# Editing a nanobody against a Campylobacter NlpC/P60 protein

The target was an NlpC/P60 domain-containing protein from Campylobacter ureolyticus, possibly just one domain of it.

Target sequence: MKKKLLLVFLSLFFLTGCVKKQAMIDVPIAQDLDFESGFYVNENFIKTLESLEKKKKGRDCSGLIYLINEKNDNIYFLEEDIYKFTPKSGRRSAGIYNFYKSNNNIIFKSPKIGDLIFFYNTTKNTKYSKIKQITHIGVVKDVFSDGRVSFLHNVRGVNRIDYINLYQKNSHKVNDKIENSYIVRCSKNKISCLASNRFAGYGKVDHEKIYFEK

Starting nanobody (VHH, 123 residues): QVQLQESGGGLVQAGDSLRLSCAASGRTFPNYAMGWFRQAPGKEREFVAASFYGTYYADSVKGRFTISRNNAKNTVYLQMNSLKPEDTAVYYCVASDSIWAILSGRPDRIDYWGQGTQVTVSS

Structure prediction before any mutation:
Amino acid sequence: MKKKLLLVFLSLFFLTGCVKKQAMIDVPIAQDLDFESGFYVNENFIKTLESLEKKKKGRDCSGLIYLINEKNDNIYFLEEDIYKFTPKSGRRSAGIYNFYKSNNNIIFKSPKIGDLIFFYNTTKNTKYSKIKQITHIGVVKDVFSDGRVSFLHNVRGVNRIDYINLYQKNSHKVNDKIENSYIVRCSKNKISCLASNRFAGYGKVDHEKIYFEK
Amino acid sequence: QVQLQESGGGLVQAGDSLRLSCAASGRTFPNYAMGWFRQAPGKEREFVAASFYGTYYADSVKGRFTISRNNAKNTVYLQMNSLKPEDTAVYYCVASDSIWAILSGRPDRIDYWGQGTQVTVSS
């Protein structure tokens, strides 16, 4: 119990400031690494994401993740592991987050296709709360050379693609290109409701369990 | 724009190794996803490997092929070990600003292609 509470508080601490200081000039370059490492592309996973885009499957944000997990040999978790980490509220997205955090698998940059993405305070009842709660989850679909990341998530029962760019943190659009989607609807202070400003981290998928043994 | 030039193809025997190189020119190389597709006779082009903040591989090359890059030389490599006759194909270097464009395996989504280099693996 103390370990779980500490991990939750530490995640909130990491969210408050580090990303804001890595604007456009910090978009990383690919590094030359000449070593045997990597993951094979799970063709079933790619087909799963394509089949779910724009569909009314998954029911809600965490349900979409459960559906992808079920169709792909439990690439994200065993369901029993999430039960132990689900808070009293019953919010499964927070349960998944807590599980990833307890395994040191929350990262804040350099996501890969298939990694989870988490957001805090994305509901009507939480969007103005001073207490940060994990309320939303999606799956990274694409990563772009300009630092933009697209993710698949369920919004009110419909699966859709939205965008985050931590290197353009306060911009919804630049030159008609969406840099950051709104992750919750706000009438005031719209910048605070951009995905970039409610970003709680990526869940690093355990690629050895999904790709192949090395 | 981005121009891609493959080299290192040839005729080898099953079980041999071969290293392909792809020299890239253009202002966005360090930030681009780079990869390899191949096309066997009578087949469609298929994804082989990609490098973009890490590496990705098709199931068919699992454990045998390794992609790497050298940004100082603007070059991406494909090390191919334990070659099989079914690896016989024209190998194409590709580049994109989107890793999904490469990983989805759809050639029409990829803007930059090399000319191809032939790899032939005899039994």

Residues are numbered sequentially along each chain, not by an antibody scheme. Every structure and every effect on binding came from computation, not experiment.

The site included two target strands, Ser37 to Tyr40 and Lys141 to Phe144, a helix bearing Ile46, Leu49 and Glu50, and nearby loops. The binder's CDR2 formed backbone hydrogen bonds with the first strand, and its CDR3 with the second. Each step edited the parent sequence, meaning the best design so far.

## Step 1: Tyr57 to Phe, Ser98 to Asn, Leu103 to Ile

These edits were predicted to impair binding severely. In the parent, Tyr57 lay against target Gly38 and Tyr40, Ser98 hydrogen-bonded to target Asp142, and Leu103 touched target Val41 and Ile113. The substitutions looked conservative, yet the variant had no reliable placement, and no single edit could be blamed.

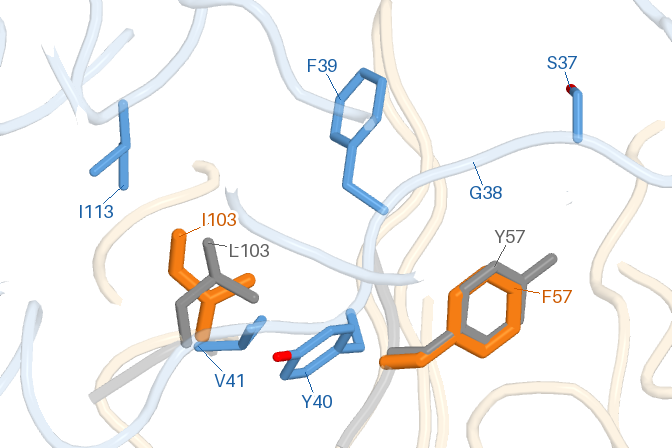
Tyr57 to Phe and Leu103 to Ile, overlaid on the parent pose near target Tyr40, Val41 and Ile113, with old side chains gray, new ones orange and target residues blue. These views use one predicted model apiece and draw its polar contacts as dashes; the description keeps to bonds found in a majority of the models.

## Step 2: Asn31 to Gln, Tyr53 to Asp

This pair weakened predicted binding. Asn31 had touched target Ser145, while Tyr53 had covered target Pro28, Ile29 and Ala30. A short, charged aspartate may have suited that nonpolar stretch poorly, but the new pose was too uncertain to tell.

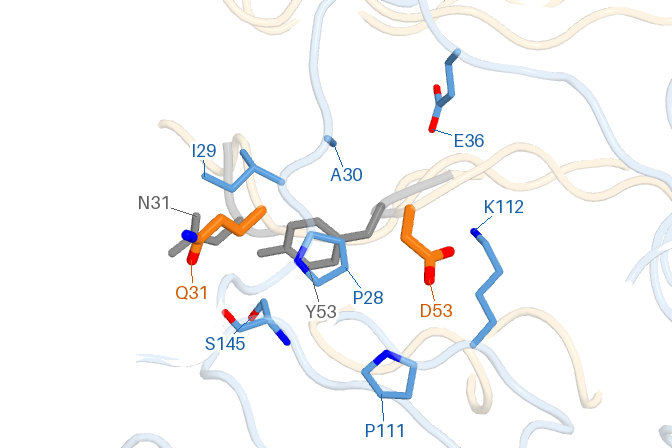
Tyr53 to Asp and Asn31 to Gln, with target Pro28, Ile29, Ala30 and Ser145.

## Step 3: Tyr53 to Phe, Ile99 to Thr

The computed verdict was much weaker binding, with no dependable pose. Phenylalanine lacked the hydroxyl that had bonded to the backbone of target Pro28. Threonine put a polar group where Ile99 had met hydrophobic target Ile113 and Val143. Either could have mattered.

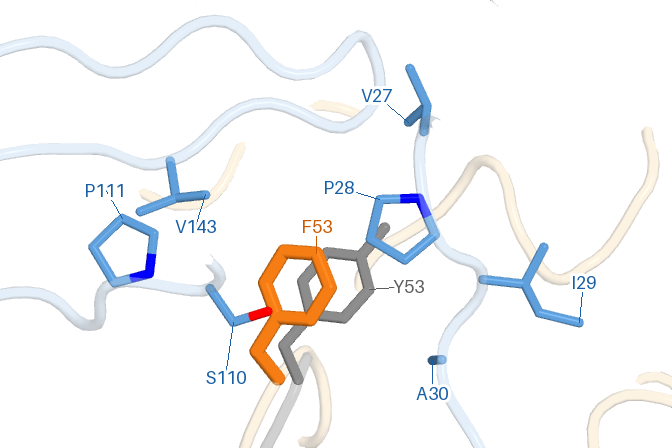
Tyr53 to Phe, overlaid on the parent pose beside target Pro28, Ile29 and Ala30.

## Step 4: Leu103 to Tyr

Binding after this edit was predicted to be far weaker. Leucine had rested against target Val41 and Ile113, and the variant found no convincing pose. That hydrophobic spot probably demanded a particular shape, which a large ring with a hydroxyl did not match.

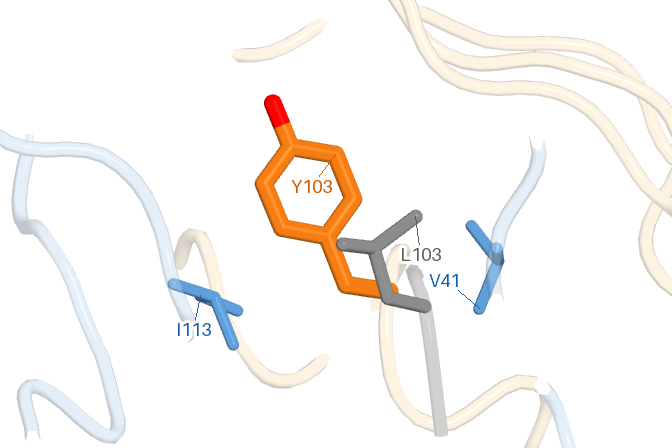
Leu103 to Tyr, overlaid on the parent pose near target Val41 and Ile113.

## Step 5: Tyr56 to Ile, Tyr57 to Ile, Trp100 to Tyr

With these edits, engagement was expected to fall sharply. Tyr56 and Tyr57 had lined the target strand around Phe39, and Trp100 had spanned target Ile46, Leu49, Glu50, Ile113, Lys141 and Asp142. The variant could not be placed reliably, perhaps because all three side chains shrank.

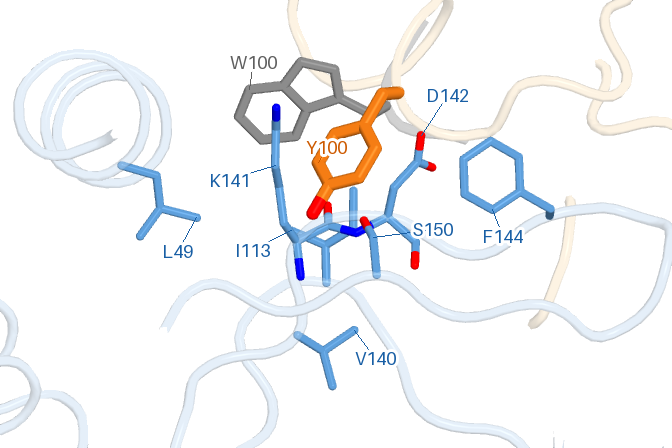
Trp100 to Tyr, overlaid on the parent pose among target Leu49, Ile113, Lys141 and Asp142.

## Step 6: Tyr57 to Lys, Asp97 to Leu

These edits greatly weakened modelled binding and left the pose unresolved. Both residues had made backbone hydrogen bonds, Tyr57 to target Phe39 and Asp97 to target Ser145. Such bonds need not change with the side chain, so losing the ring beside target Tyr40, or disturbing CDR3's shape, may have been responsible.

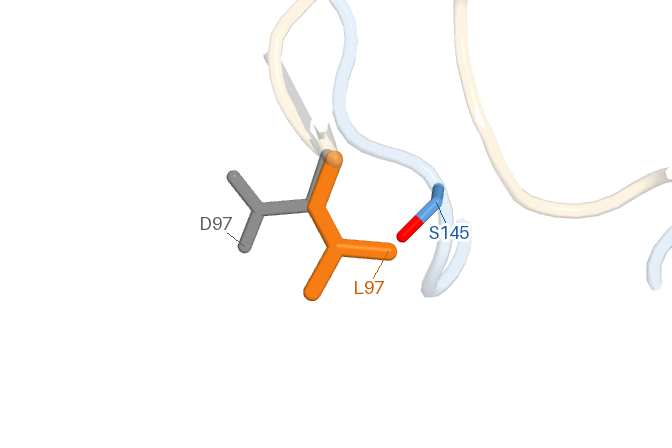
Asp97 to Leu, overlaid on the parent pose beside target Ser145.

## Step 7: Tyr57 to Arg, Ile99 to Val

The prediction here was weaker binding, without a trustworthy pose. Arginine replaced the ring beside target Tyr40 with a flexible, charged chain, and valine offered less hydrophobic surface to target Ile113 and Val143. Their effects could not be separated.

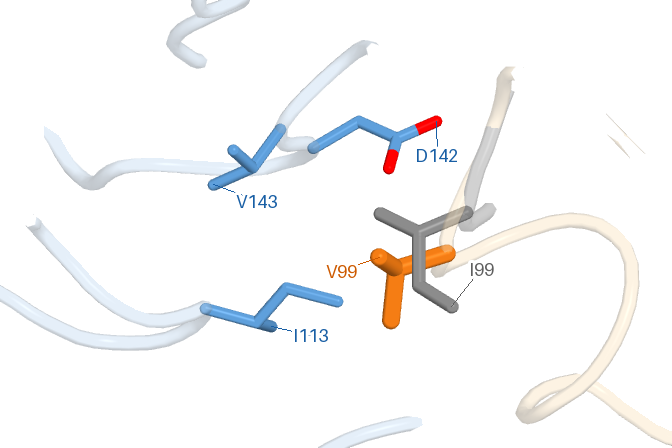
Ile99 to Val, with target Ile113, Asp142 and Val143.

## Step 8: Ile99 to Leu

Predicted binding after this edit was stronger. Leucine kept the contact with target Ile113 and the backbone hydrogen bonds to target Asp142 and Val143, though it no longer packed against Val143. Elsewhere, binder Tyr56 reached target Tyr211, binder Gly63 hydrogen-bonded to target Tyr40, and binder Arg109 formed a salt bridge with target Glu50.

Unlike isoleucine, valine and threonine, leucine branches away from the backbone, which may have let the binder settle more favorably. This variant became the parent sequence.

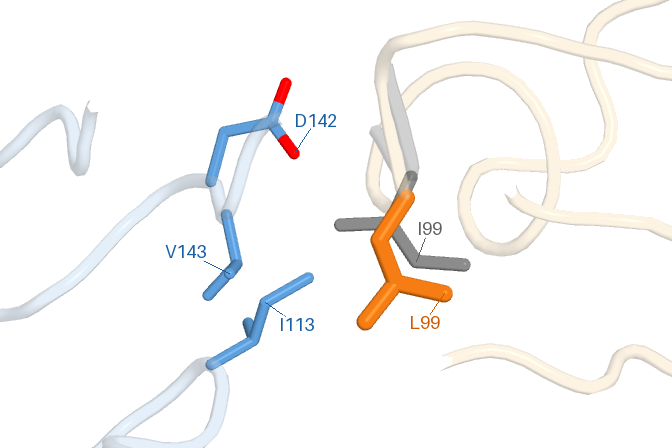
Ile99 to Leu, with target Ile113, Asp142 and Val143.

## Step 9: Leu103 to Phe, Ser104 to Glu

This pair was expected to impair engagement severely, and no reliable pose emerged. Leu103 had contacted target Val41, and Ser104 had only grazed target Ile46 and Glu50. The ring may have fitted badly, as suspected in step 4, or the new glutamate may have repelled target Glu50.

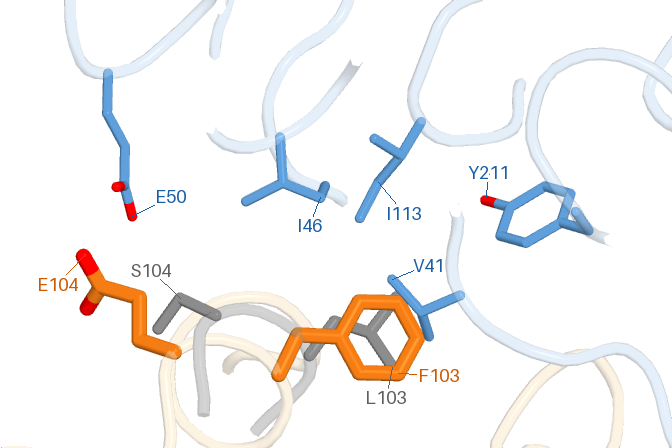
Leu103 to Phe and Ser104 to Glu, with target Val41, Ile46 and Glu50.

## Step 10: Ala33 to Pro, Tyr53 to Gln

These edits improved predicted binding. Ala33 had made no consistent contact, whereas Pro33 and its neighbor Tyr32 now lay against target Ser145. Gln53 gave up tyrosine's contacts with target Pro28 to Ala30, and its backbone hydrogen-bonded to target Lys112. Binder Pro30 also left target Ile29 and Ala30.

Contacts with that loop thus appeared replaceable, although neither edit could be credited alone. Both were carried forward.

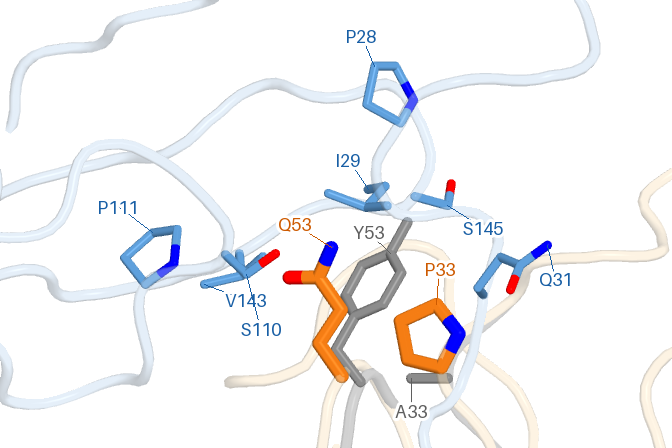
Tyr53 to Gln and Ala33 to Pro, with target Pro28, Ile29 and Ser145.

## Step 11: Tyr32 to Ser, Ser98 to Leu, Arg106 to Tyr

The computed result was far weaker binding, with no settled pose. The edits removed a ring beside target Ser145, a hydroxyl bonded to target Asp142, and the positive charge paired with target Glu50. Any of these losses could have contributed.

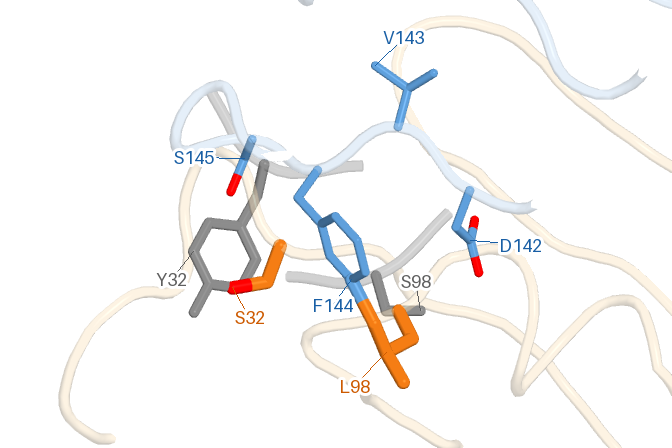
Ser98 to Leu and Tyr32 to Ser, with target Asp142, Phe144 and Ser145.

## Step 12: Tyr56 to Asn, Tyr57 to Leu, Ser98 to Leu

Binding after these edits was predicted to be much weaker. Tyr56 had packed against target Phe39, Val41 and Tyr211, and Tyr57 against target Gly38 and Tyr40. Both rings went, along with Ser98's hydroxyl, and the pose became too uncertain to identify the cause.

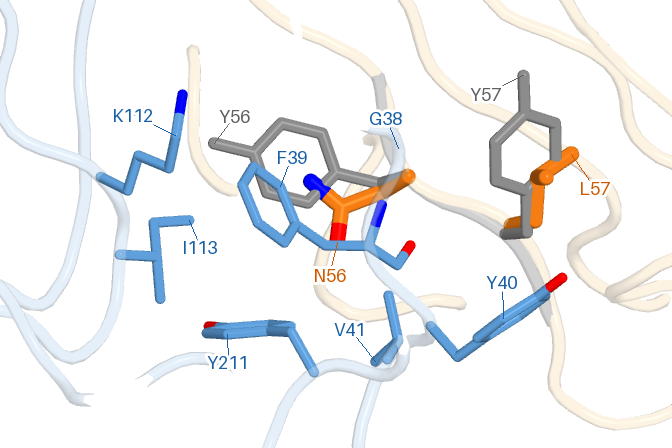
Tyr56 to Asn and Tyr57 to Leu, overlaid on the parent pose near target Phe39, Tyr40 and Tyr211.

## Step 13: Tyr32 to Ser, Phe52 to Ile, Asp59 to Ile

With this trio, engagement was expected to drop steeply. The binder shifted: Ile52 lost phenylalanine's packing against target Val143, Phe144 and Ser145, Ser32 only brushed target Ser145, and Gln53 lost its bond to target Lys112. Ile59 gained contact with target Tyr40, apparently too little compensation for the missing rings.

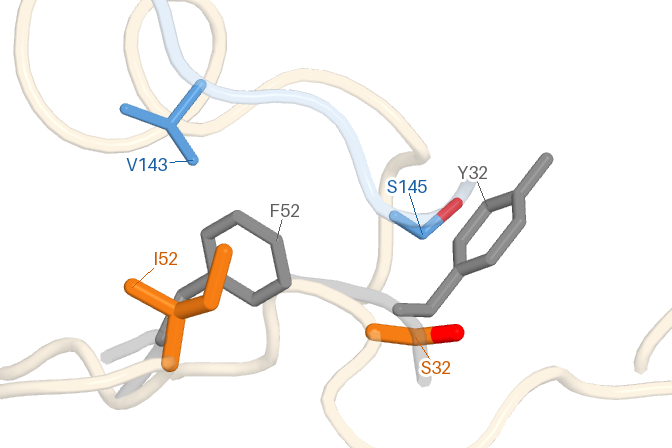
Phe52 to Ile and Tyr32 to Ser near target Val143 and Ser145, with the parent overlaid on the new pose.

## Step 14: Pro30 to Ser, Asp97 to Glu, Ser104 to Ala

These edits strengthened modelled binding and entered the parent sequence. Position 30 still had no lasting contact, and position 104 still only grazed the target helix. Glu97 kept the backbone bond to target Ser145 but brought its charge near target Asp146, normally an unfavorable arrangement. The contacts did not explain the gain.

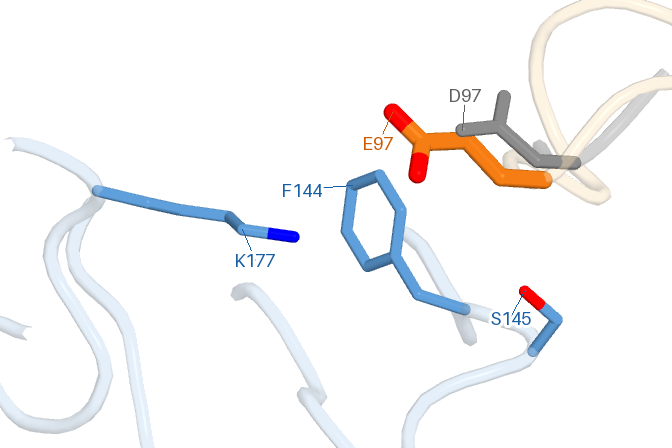
Asp97 to Glu, with target Phe144, Ser145 and Lys177.

## Step 15: Arg109 to Glu, Asp111 to Asn

The prediction was essentially unchanged binding. Neither position held a stable target contact before or after, Arg109's earlier salt bridge having already lapsed. The pose moved and binder Glu97 was no longer close to target Asp146, without evident benefit. The parent sequence stayed.

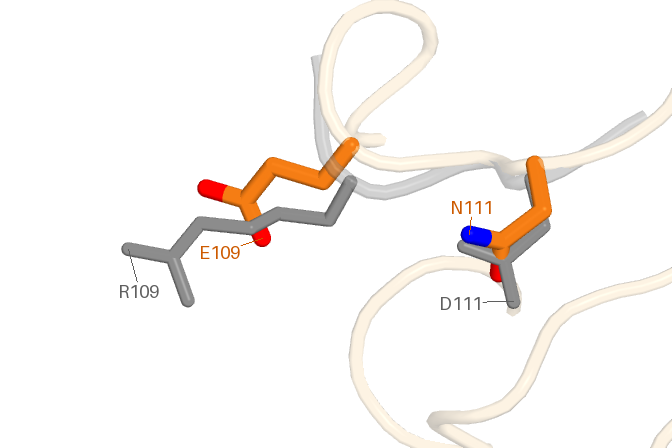
Arg109 to Glu and Asp111 to Asn, with no target residue near enough to draw.

## Step 16: Gln53 to Gly, Glu97 to Asp, Trp100 to Arg

Predicted binding after these edits was far weaker, and the pose shifted. Arg100 formed a salt bridge with target Glu50, but lost tryptophan's packing against target Ile46, Leu49 and Ile113 and sat near the like-charged target Lys141. Gly53 lost the bond to target Lys112, while Asp97 kept its bond to target Ser145. Losing hydrophobic coverage was a plausible cause, though not an isolated one.

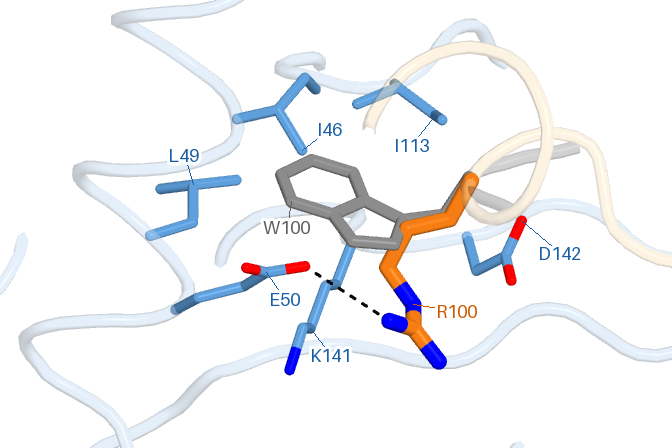
Trp100 to Arg, with target Ile46, Leu49, Glu50, Ile113 and Lys141.

## Step 17: Arg106 to Lys, Pro107 to Val

With this pair, engagement was expected to stay about the same. Lysine preserved the salt bridge with target Glu50, suggesting that either positive side chain could serve. Position 107 stayed out of regular contact. The edits were not adopted.

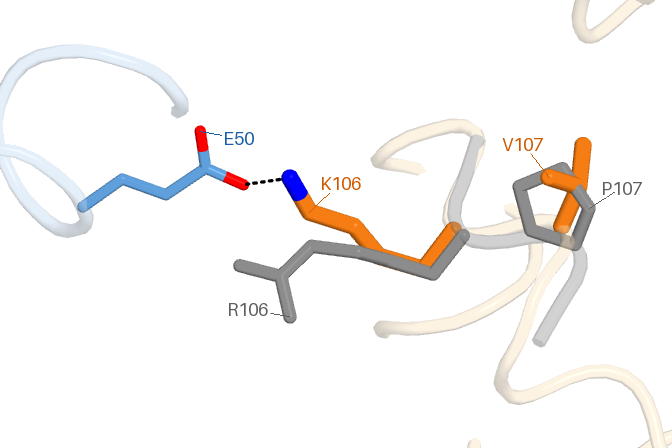
Arg106 to Lys and Pro107 to Val, with target Glu50.

## Step 18: Leu99 to Arg

This edit drastically weakened predicted binding and left no credible pose. Leucine had sat against target Ile113 while its backbone bonded to target Asp142 and Val143. A long, charged side chain probably fitted that hydrophobic spot poorly, despite the nearby aspartate.

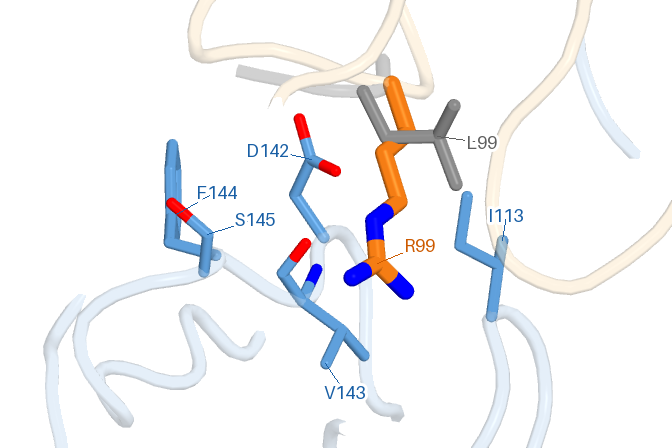
Leu99 to Arg, with target Ile113, Asp142 and Val143.

## The final design and what the target wants

The best design came from step 14 and carried Pro30 to Ser, Ala33 to Pro, Tyr53 to Gln, Asp97 to Glu, Ile99 to Leu and Ser104 to Ala. Its predicted binding was far better than the starting design's, and its interface was modelled with confidence.

Final sequence: QVQLQESGGGLVQAGDSLRLSCAASGRTFSNYPMGWFRQAPGKEREFVAASFQGTYYADSVKGRFTISRNNAKNTVYLQMNSLKPEDTAVYYCVASESLWAILAGRPDRIDYWGQGTQVTVSS

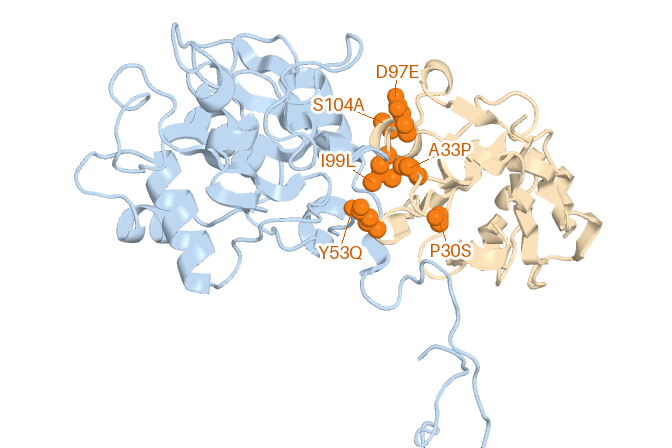
The final complex, with the target pale blue, the binder pale orange and side chains that differ from the start as orange spheres.

The predictions favored a binder paired backbone to backbone with both target strands, through positions 55 and 57 in CDR2 and 97 and 99 in CDR3. The clearest side-chain preferences, supported by single edits, were for leucine at 99 against target Ile113 and at 103 against target Val41.

Combined edits suggested keeping Trp100 over the hydrophobic patch by the target helix, Phe52 and Tyr32 near target Ser145, and Tyr56 and Tyr57 along the target's Phe39 strand. They also favored a small hydrogen-bonding serine at 98 for target Asp142 and a positive charge at 106 for target Glu50. Pro33 with Gln53 was favored as a pair, while binder positions 107, 109 and 111 tolerated the changes tried.

The predictions argued against a positive charge at 99, rings at 103, and trading the interface's aromatic side chains at 32, 52, 56, 57 and 100 for smaller or charged ones.